Side-chain changes in a nanobody against ATP synthase subunit epsilon

The binder covered a patch of β-strands and adjoining loops on subunit epsilon of the F0F1 ATP synthase from Caulobacteraceae. This surface mixed charged, polar and hydrophobic side chains with exposed backbone.

Target sequence: MRLLITTPGAIVADHADITAVRAEDETGEFGVLPHHADLVTALSVSVVGWRHQDGRQGYCAVRGGLLTVSDGCEVAVATREAILGDDLGRLETVVKGRLTSEAEEERQARARAEHLRVQAIRQMIGFLRPQASSGGRDRP

Starting nanobody sequence: QVQLQESGGGLVQPGGSLRLSCAASGDVSSILQIGWYRQSPGKQRELVATISHGGRTDHVYSVKGRFTISRENAKNAWYLQMNSLKPEDTGVYYCHALSFPLEDSWGQGTQVTVSS

Predicted structure:
């Protein structure tokens, strides 16, 4: 299963060896496993987690966003801001800190809203084109 | 640290019904999602259905409309109601838990055989 996490300015994570994804939306936490039905949902300000085939785990704090599952094997997360980490407790603290600074982020988000719409379209087009060169390598 | 125990398997004729049960013990508050998997002879284990902590359900196309996953919160128990069973549904059915942060737990499996 592939996991792709993007922001308007970057590909934050691109992994092709994923066996599970953990995410949170308004209904609460949920998991995405291989052969999952197609899904589109709006993420909370939360931590996205994933597991590699070798058992290693990764985490990414996201400031909301959109999670999609396609063809039971393609998980894409498009978010305004993403912070990678390997320590879930620390990332949850970052999520809490982001809530306390949300007013300043909202001012910046207005200025970037038009740019984000263009980037989201480009990211969706890129999502439909598998990246063969990135699919066989773990990120230490 | 989640333990799962399946029950309810057996032999049924085509068109029949079975209800599988999965009981969880241990650190049950850590469960993010429960899934049912099946393994047919000579095939790899495959997902059948999932239910998340918040109650979202998903079913693979081949069982949609025939199988229903559900949960009973008060008993830490999950069910797979299987209706209109077909010979291709034959296999060992496993309960799976995805637990915080991202840990798998598997039951021992229960045999389901659909044969005339």

All structures and binding effects described here were computed, not measured. Numbering is sequential along each chain and follows no antibody scheme. Each variant was made from, and compared with, the best design so far, called the baseline.

Variant 1. D104G removed the CDR3 aspartate that formed a salt bridge with target Arg51. The variant's predicted engagement with the target faded sharply. No reliable pose emerged, probably because glycine left the arginine without its charge partner.

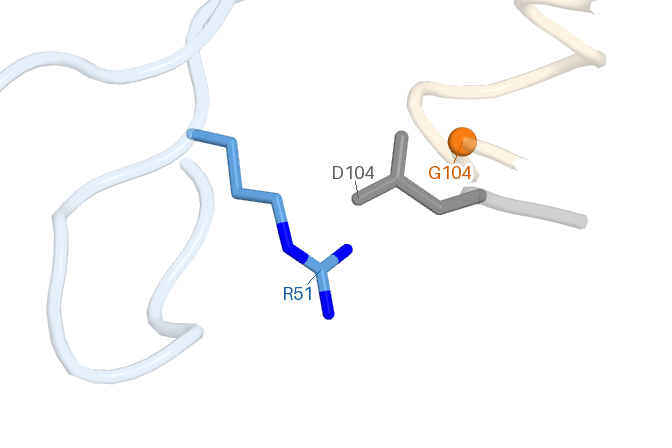
D104G beside target Arg51, with the old side chain in gray, the new residue in orange and the target in blue. Throughout, dashed lines are the polar contacts of just the one model drawn; a bond that most other predictions lack is treated as absent in the text.

Variant 2. R56E reversed the charge of a CDR2 arginine that paired with target Asp25. Introducing it greatly decreased predicted affinity. The binder could not be placed with confidence, plausibly because an attraction had become a repulsion between two acids.

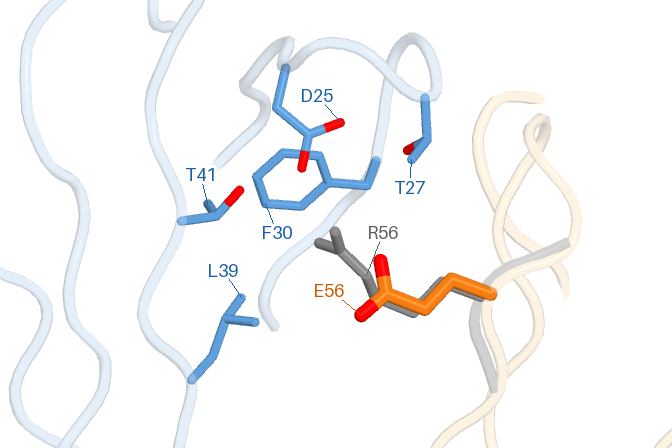
R56E, laid onto the earlier pose, with target Asp25, Thr27, Phe30, Leu39 and Thr41.

Variant 3. G54I and D58I altered two CDR2 residues that grazed target Thr27 and His36, respectively. The pair strongly destabilized the modelled complex. Its pose was uncertain. Branched hydrophobic side chains may have crowded these polar sites, but neither change was tested alone.

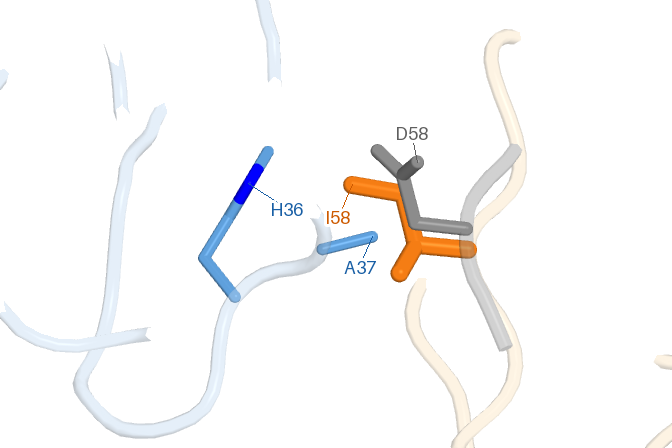
D58I with target His36 and Ala37.

Variant 4. D104T put threonine in place of the aspartate bridging to target Arg51. Predicted engagement weakened greatly. As with glycine, no dependable pose was found, suggesting that a neutral hydroxyl could not substitute for the negative charge.

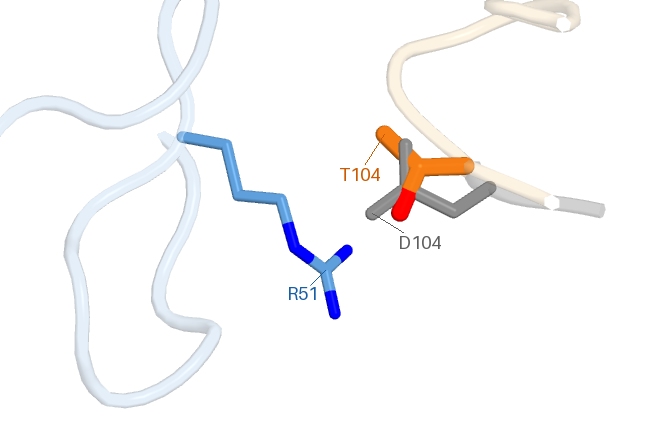
D104T with target Arg51.

Variant 5. S52N replaced a CDR2 serine resting on target Phe30, while P101M replaced a CDR3 proline that brushed target Arg22, Gln57, Tyr59 and Leu88. Together they left predicted affinity about unchanged, and the baseline was retained. Binder Asn52 kept the Phe30 contact and hydrogen-bonded to target Thr27 and the Glu29 backbone, while the backbone of binder Met101 bonded to Gln57. These gains may have been offset by losses, including the packing of binder Phe100 against target Arg22 and Leu88.

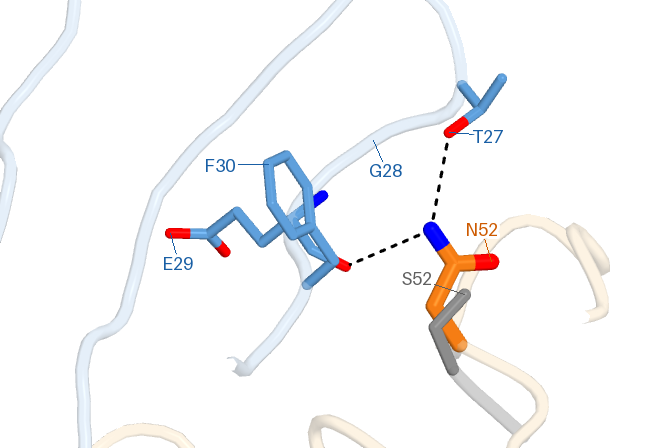
S52N with target Thr27, Gly28, Glu29 and Phe30.

Variant 6. D58N neutralized the CDR2 aspartate at the edge of target His36. The change stabilized the modelled complex and entered the baseline. Binder Asn58 now packed against the histidine. An uncharged amide of similar size probably cost less to shield from water than the carboxylate had.

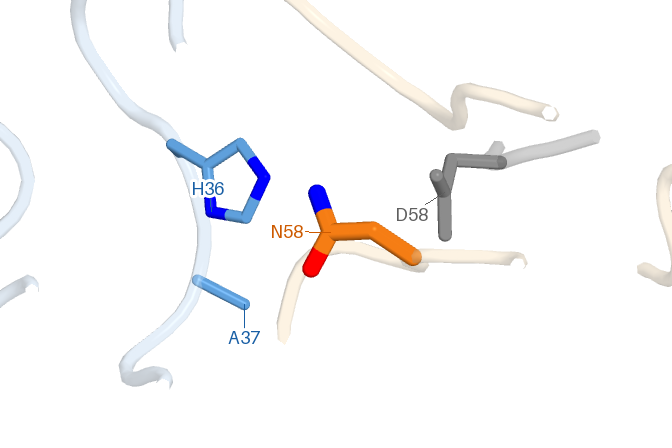
D58N with target His36 and Ala37.

Variant 7. L102F enlarged a CDR3 leucine that lay against target Arg22, Gly49, Trp50, Arg51 and Gln57 and made a backbone hydrogen bond to Arg51. Predicted engagement faded, and the change was set aside. The ring preserved those contacts and also reached target Ala20 and Tyr59, so the contacts did not explain the decline.

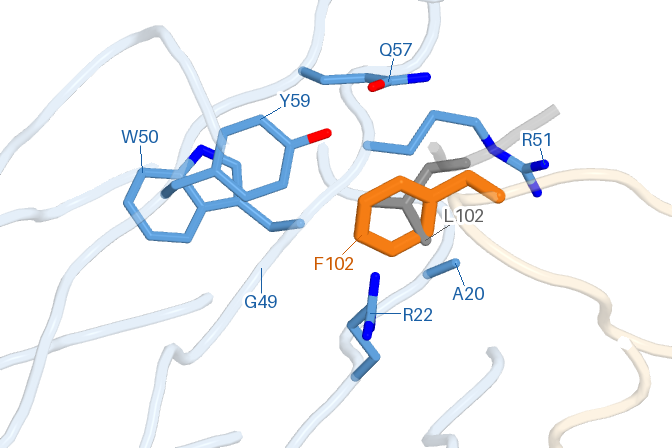
L102F with target Ala20, Arg22, Gly49, Trp50, Arg51, Gln57 and Tyr59.

Variant 8. L102M placed a flexible side chain in the same site between target Arg22, Trp50 and Arg51. Introducing it decreased predicted affinity. Methionine reached target Ala20 and Val21 and kept the backbone bond, but no longer packed against Arg51. That loss may have outweighed the additions.

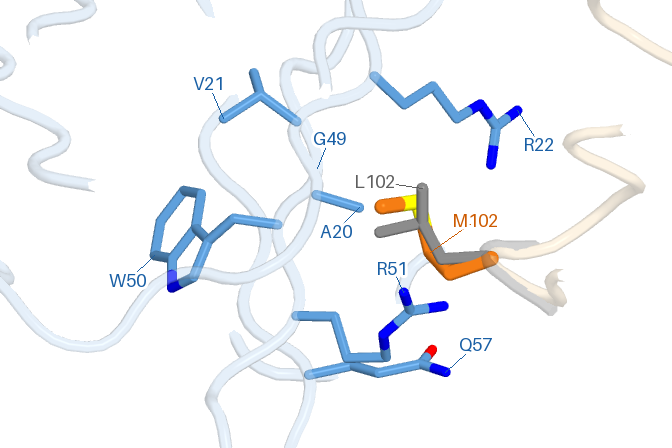
L102M with target Ala20, Val21, Arg22, Gly49, Trp50, Arg51 and Gln57.

Variant 9. Q33L replaced a CDR1 glutamine that lay on target Gly31 and hydrogen-bonded to its backbone. The change strongly destabilized the modelled complex. The new leucine met target Leu33, but both Gly31 interactions disappeared. Binder Tyr37 and Ser52 also lost their packing on target Leu33 and Phe30, respectively. In this background, the new hydrophobic contact apparently did not compensate.

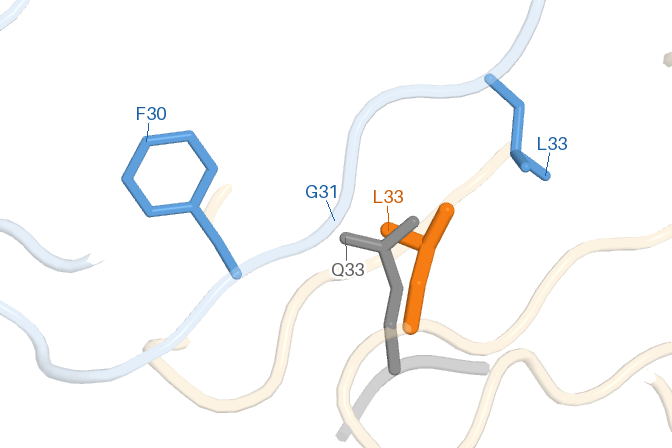
Q33L with target Phe30, Gly31 and Leu33.

Variant 10. Q33W replaced the same glutamine at target Gly31, and F100E replaced a CDR3 phenylalanine that had packed against target Arg22 and Leu88 in the starting design. Predicted engagement fell steeply. No trustworthy pose remained. Crowding by tryptophan, loss of the phenylalanine ring or repulsion from target Glu29 could each have contributed.

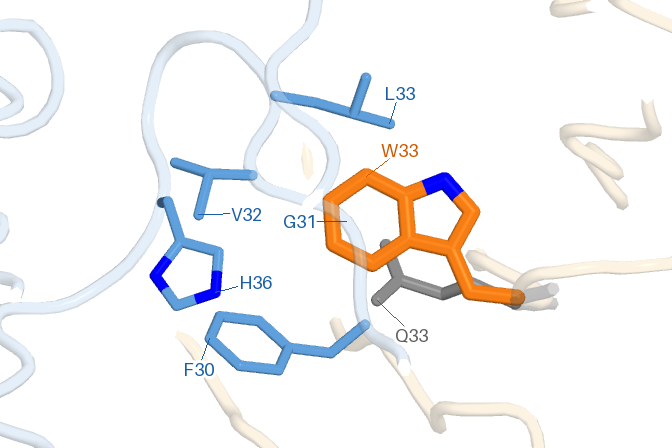
Q33W, laid onto the earlier pose, with target Phe30, Gly31, Val32, Leu33 and His36.

Variant 11. P101N replaced the CDR3 proline lying loosely by target Arg22, Gln57, Tyr59 and Leu88. Introducing it increased predicted affinity, and it joined D58N in the baseline. The backbone of binder Asn101 hydrogen-bonded to Gln57. Binder Leu32 gained target Phe30, and binder Phe100 exchanged target Leu88 for Glu29. Removing proline frees a backbone NH and relaxes the loop, which may have helped. Methionine had made the same bond without a net benefit, although S52N accompanied it.

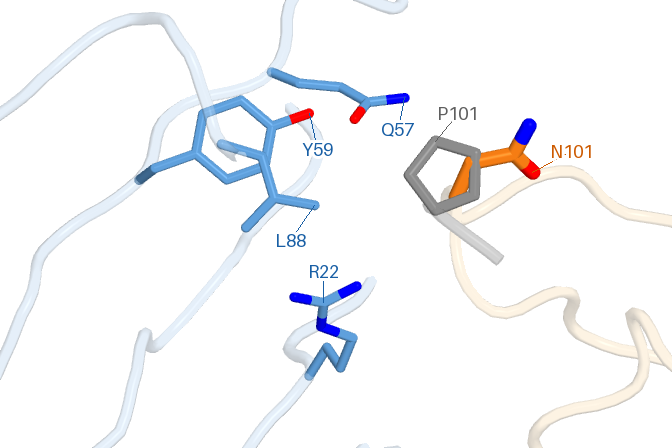
P101N with target Arg22, Gln57, Tyr59 and Leu88.

Variant 12. L102A shortened the leucine, which in this baseline touched target Arg22, Trp50 and Arg51. The change severely destabilized the modelled complex. No pose could be assigned with confidence, and a methyl group was probably too small to fill the site.

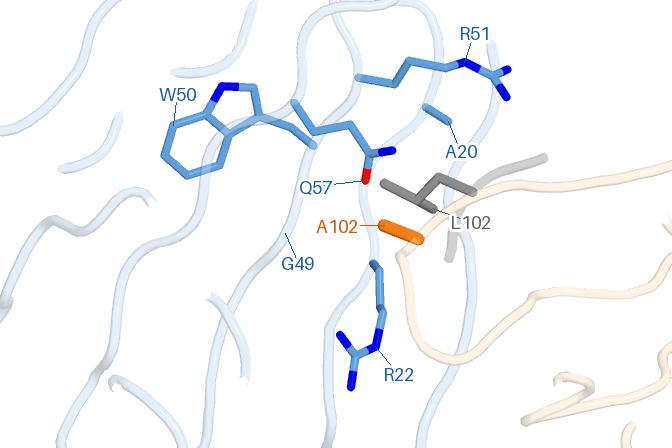
L102A with target Ala20, Arg22, Gly49, Trp50, Arg51 and Gln57.

Variant 13. Q33L and L102F were combined, replacing the glutamine bonded to target Gly31 and the leucine against target Arg22, Trp50 and Arg51. Predicted engagement intensified, and both changes entered the baseline. Binder Leu33 packed on target Gly31 and Leu33, while binder Phe102 extended to target Ala20, Gly49, Gln57 and Tyr59. Binder Ser52 now hydrogen-bonded to the Gly31 backbone, perhaps standing in for the glutamine. Binder Leu32 also reached Gly31, and binder Gly54 formed a backbone-to-backbone bond with target Glu29. Each change had been unfavorable alone before P101N, so the benefit may have depended on their pairing, on Asn101 or on both.

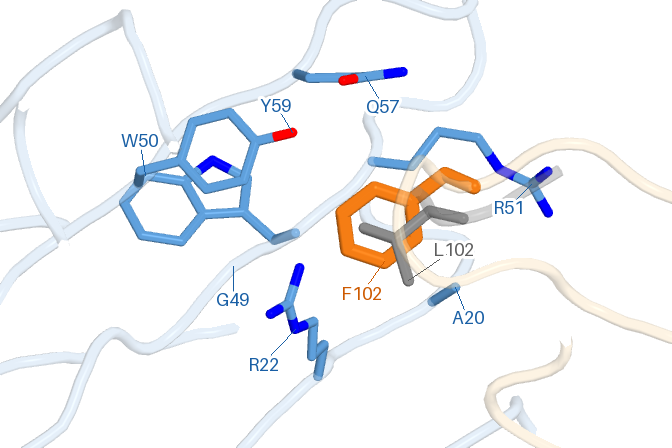
L102F with target Ala20, Arg22, Gly49, Trp50, Arg51, Gln57 and Tyr59.

Variant 14. S52F replaced the serine that touched target Phe30 and bonded to the Gly31 backbone. Introducing it greatly decreased predicted affinity. The ring packed on both residues, but the hydrogen bond was gone and binder Leu32 lost contact with Gly31. Extra hydrophobic surface was apparently a poor exchange for the small hydroxyl.

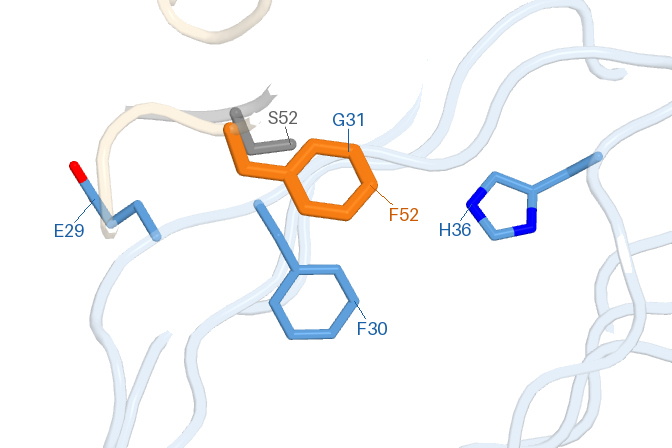
S52F with target Glu29, Phe30, Gly31 and His36.

Variant 15. L33M replaced the binder leucine on target Gly31 and Leu33, while F102L removed the ring spanning the site around target Trp50. The pair destabilized the modelled complex. Methionine kept both of its predecessor's partners, whereas binder Leu102 lost target Ala20, Gly49, Gln57 and Tyr59. Binder Leu32 and Phe100 also shed packing on target Gly31 and Arg22, respectively. Reduced packing was a plausible cause, though the two changes were not separated.

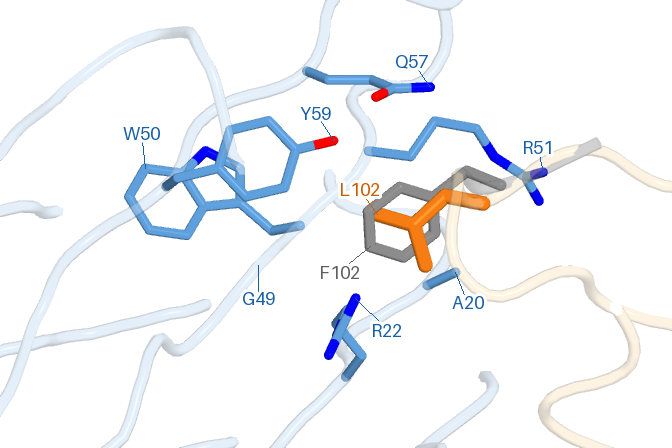
F102L with target Ala20, Arg22, Gly49, Trp50, Arg51, Gln57 and Tyr59.

Variant 16. S52I put a branched side chain in place of the serine at target Phe30 and Gly31. Predicted engagement faded markedly. Isoleucine still touched Phe30 but could not hydrogen-bond to Gly31. The bond between binder Gly54 and target Glu29 vanished, as did the packing of binder Arg56 on Phe30 and binder Leu47 on target Leu33. Nonpolar bulk here probably displaced CDR2.

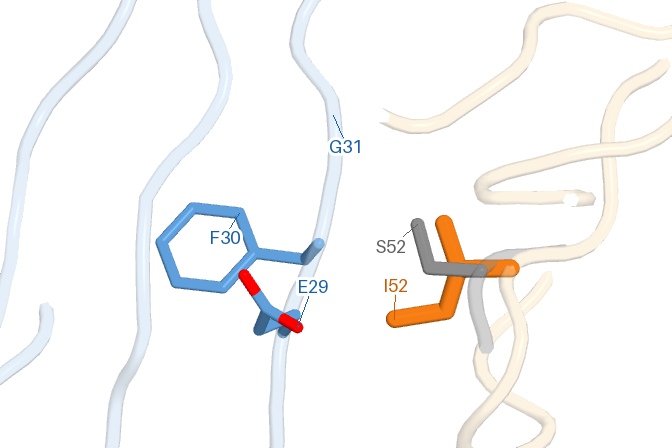
S52I with target Glu29, Phe30 and Gly31.

Variant 17. F102Y added a hydroxyl to the ring that contacted target Ala20, Arg22, Gly49, Trp50, Arg51, Gln57 and Tyr59. Introducing it decreased predicted affinity. Tyrosine gained hydrogen bonds to the Gly49 and Trp50 backbone but lost Ala20 and Tyr59. The bonds may not have repaid the lost packing and the cost of burying a polar group.

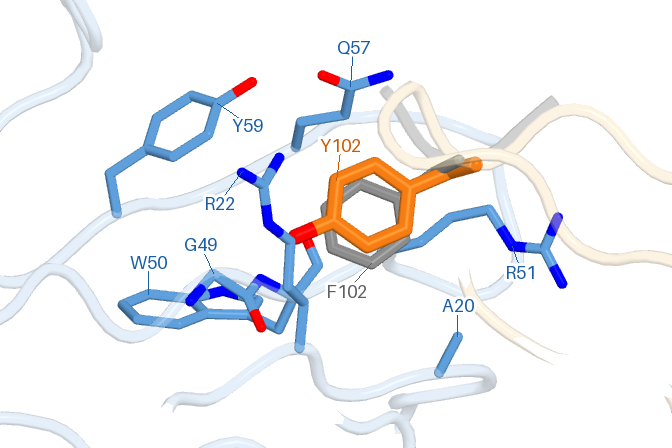
F102Y with target Ala20, Arg22, Gly49, Trp50, Arg51, Gln57 and Tyr59.

The best design was variant 13, which carried Q33L, D58N, P101N and L102F. It was predicted to bind far better than the starting nanobody, and its interface was modelled with confidence.

Final sequence: QVQLQESGGGLVQPGGSLRLSCAASGDVSSILLIGWYRQSPGKQRELVATISHGGRTNHVYSVKGRFTISRENAKNAWYLQMNSLKPEDTGVYYCHALSFNFEDSWGQGTQVTVSS

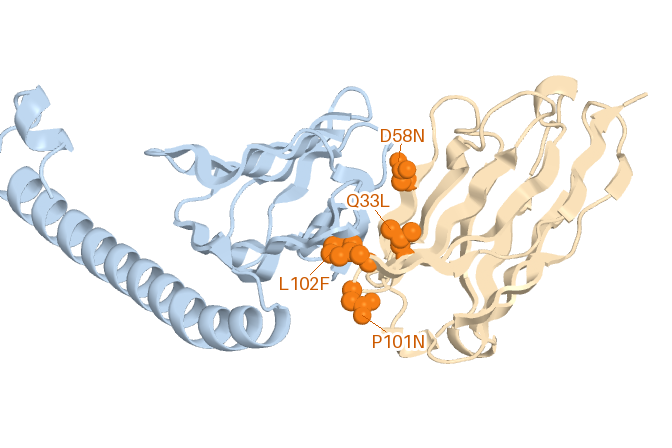
The final complex, with the target in pale blue, the binder in pale orange and the side chains that differ from the start as orange spheres.

The predictions favored two charge pairs, binder Arg56 with target Asp25 and binder Asp104 with target Arg51. Between them, the target strand from Glu29 to Gly31 was best met by hydrophobic packing from binder Leu32 and Phe100 and hydrogen bonds from binder Ser52 and Gly54. A neutral amide at binder position 58 suited target His36, and asparagine at binder position 101 allowed a backbone bond to target Gln57. Binder Leu33 against target Gly31 and Leu33, and binder Phe102 in the site around target Trp50, were favored together in the presence of Asn101, though not singly in the earlier background. The predictions argued against breaking either salt bridge, placing nonpolar bulk at binder position 52, and putting a very small, flexible or hydroxyl-bearing side chain at binder position 102.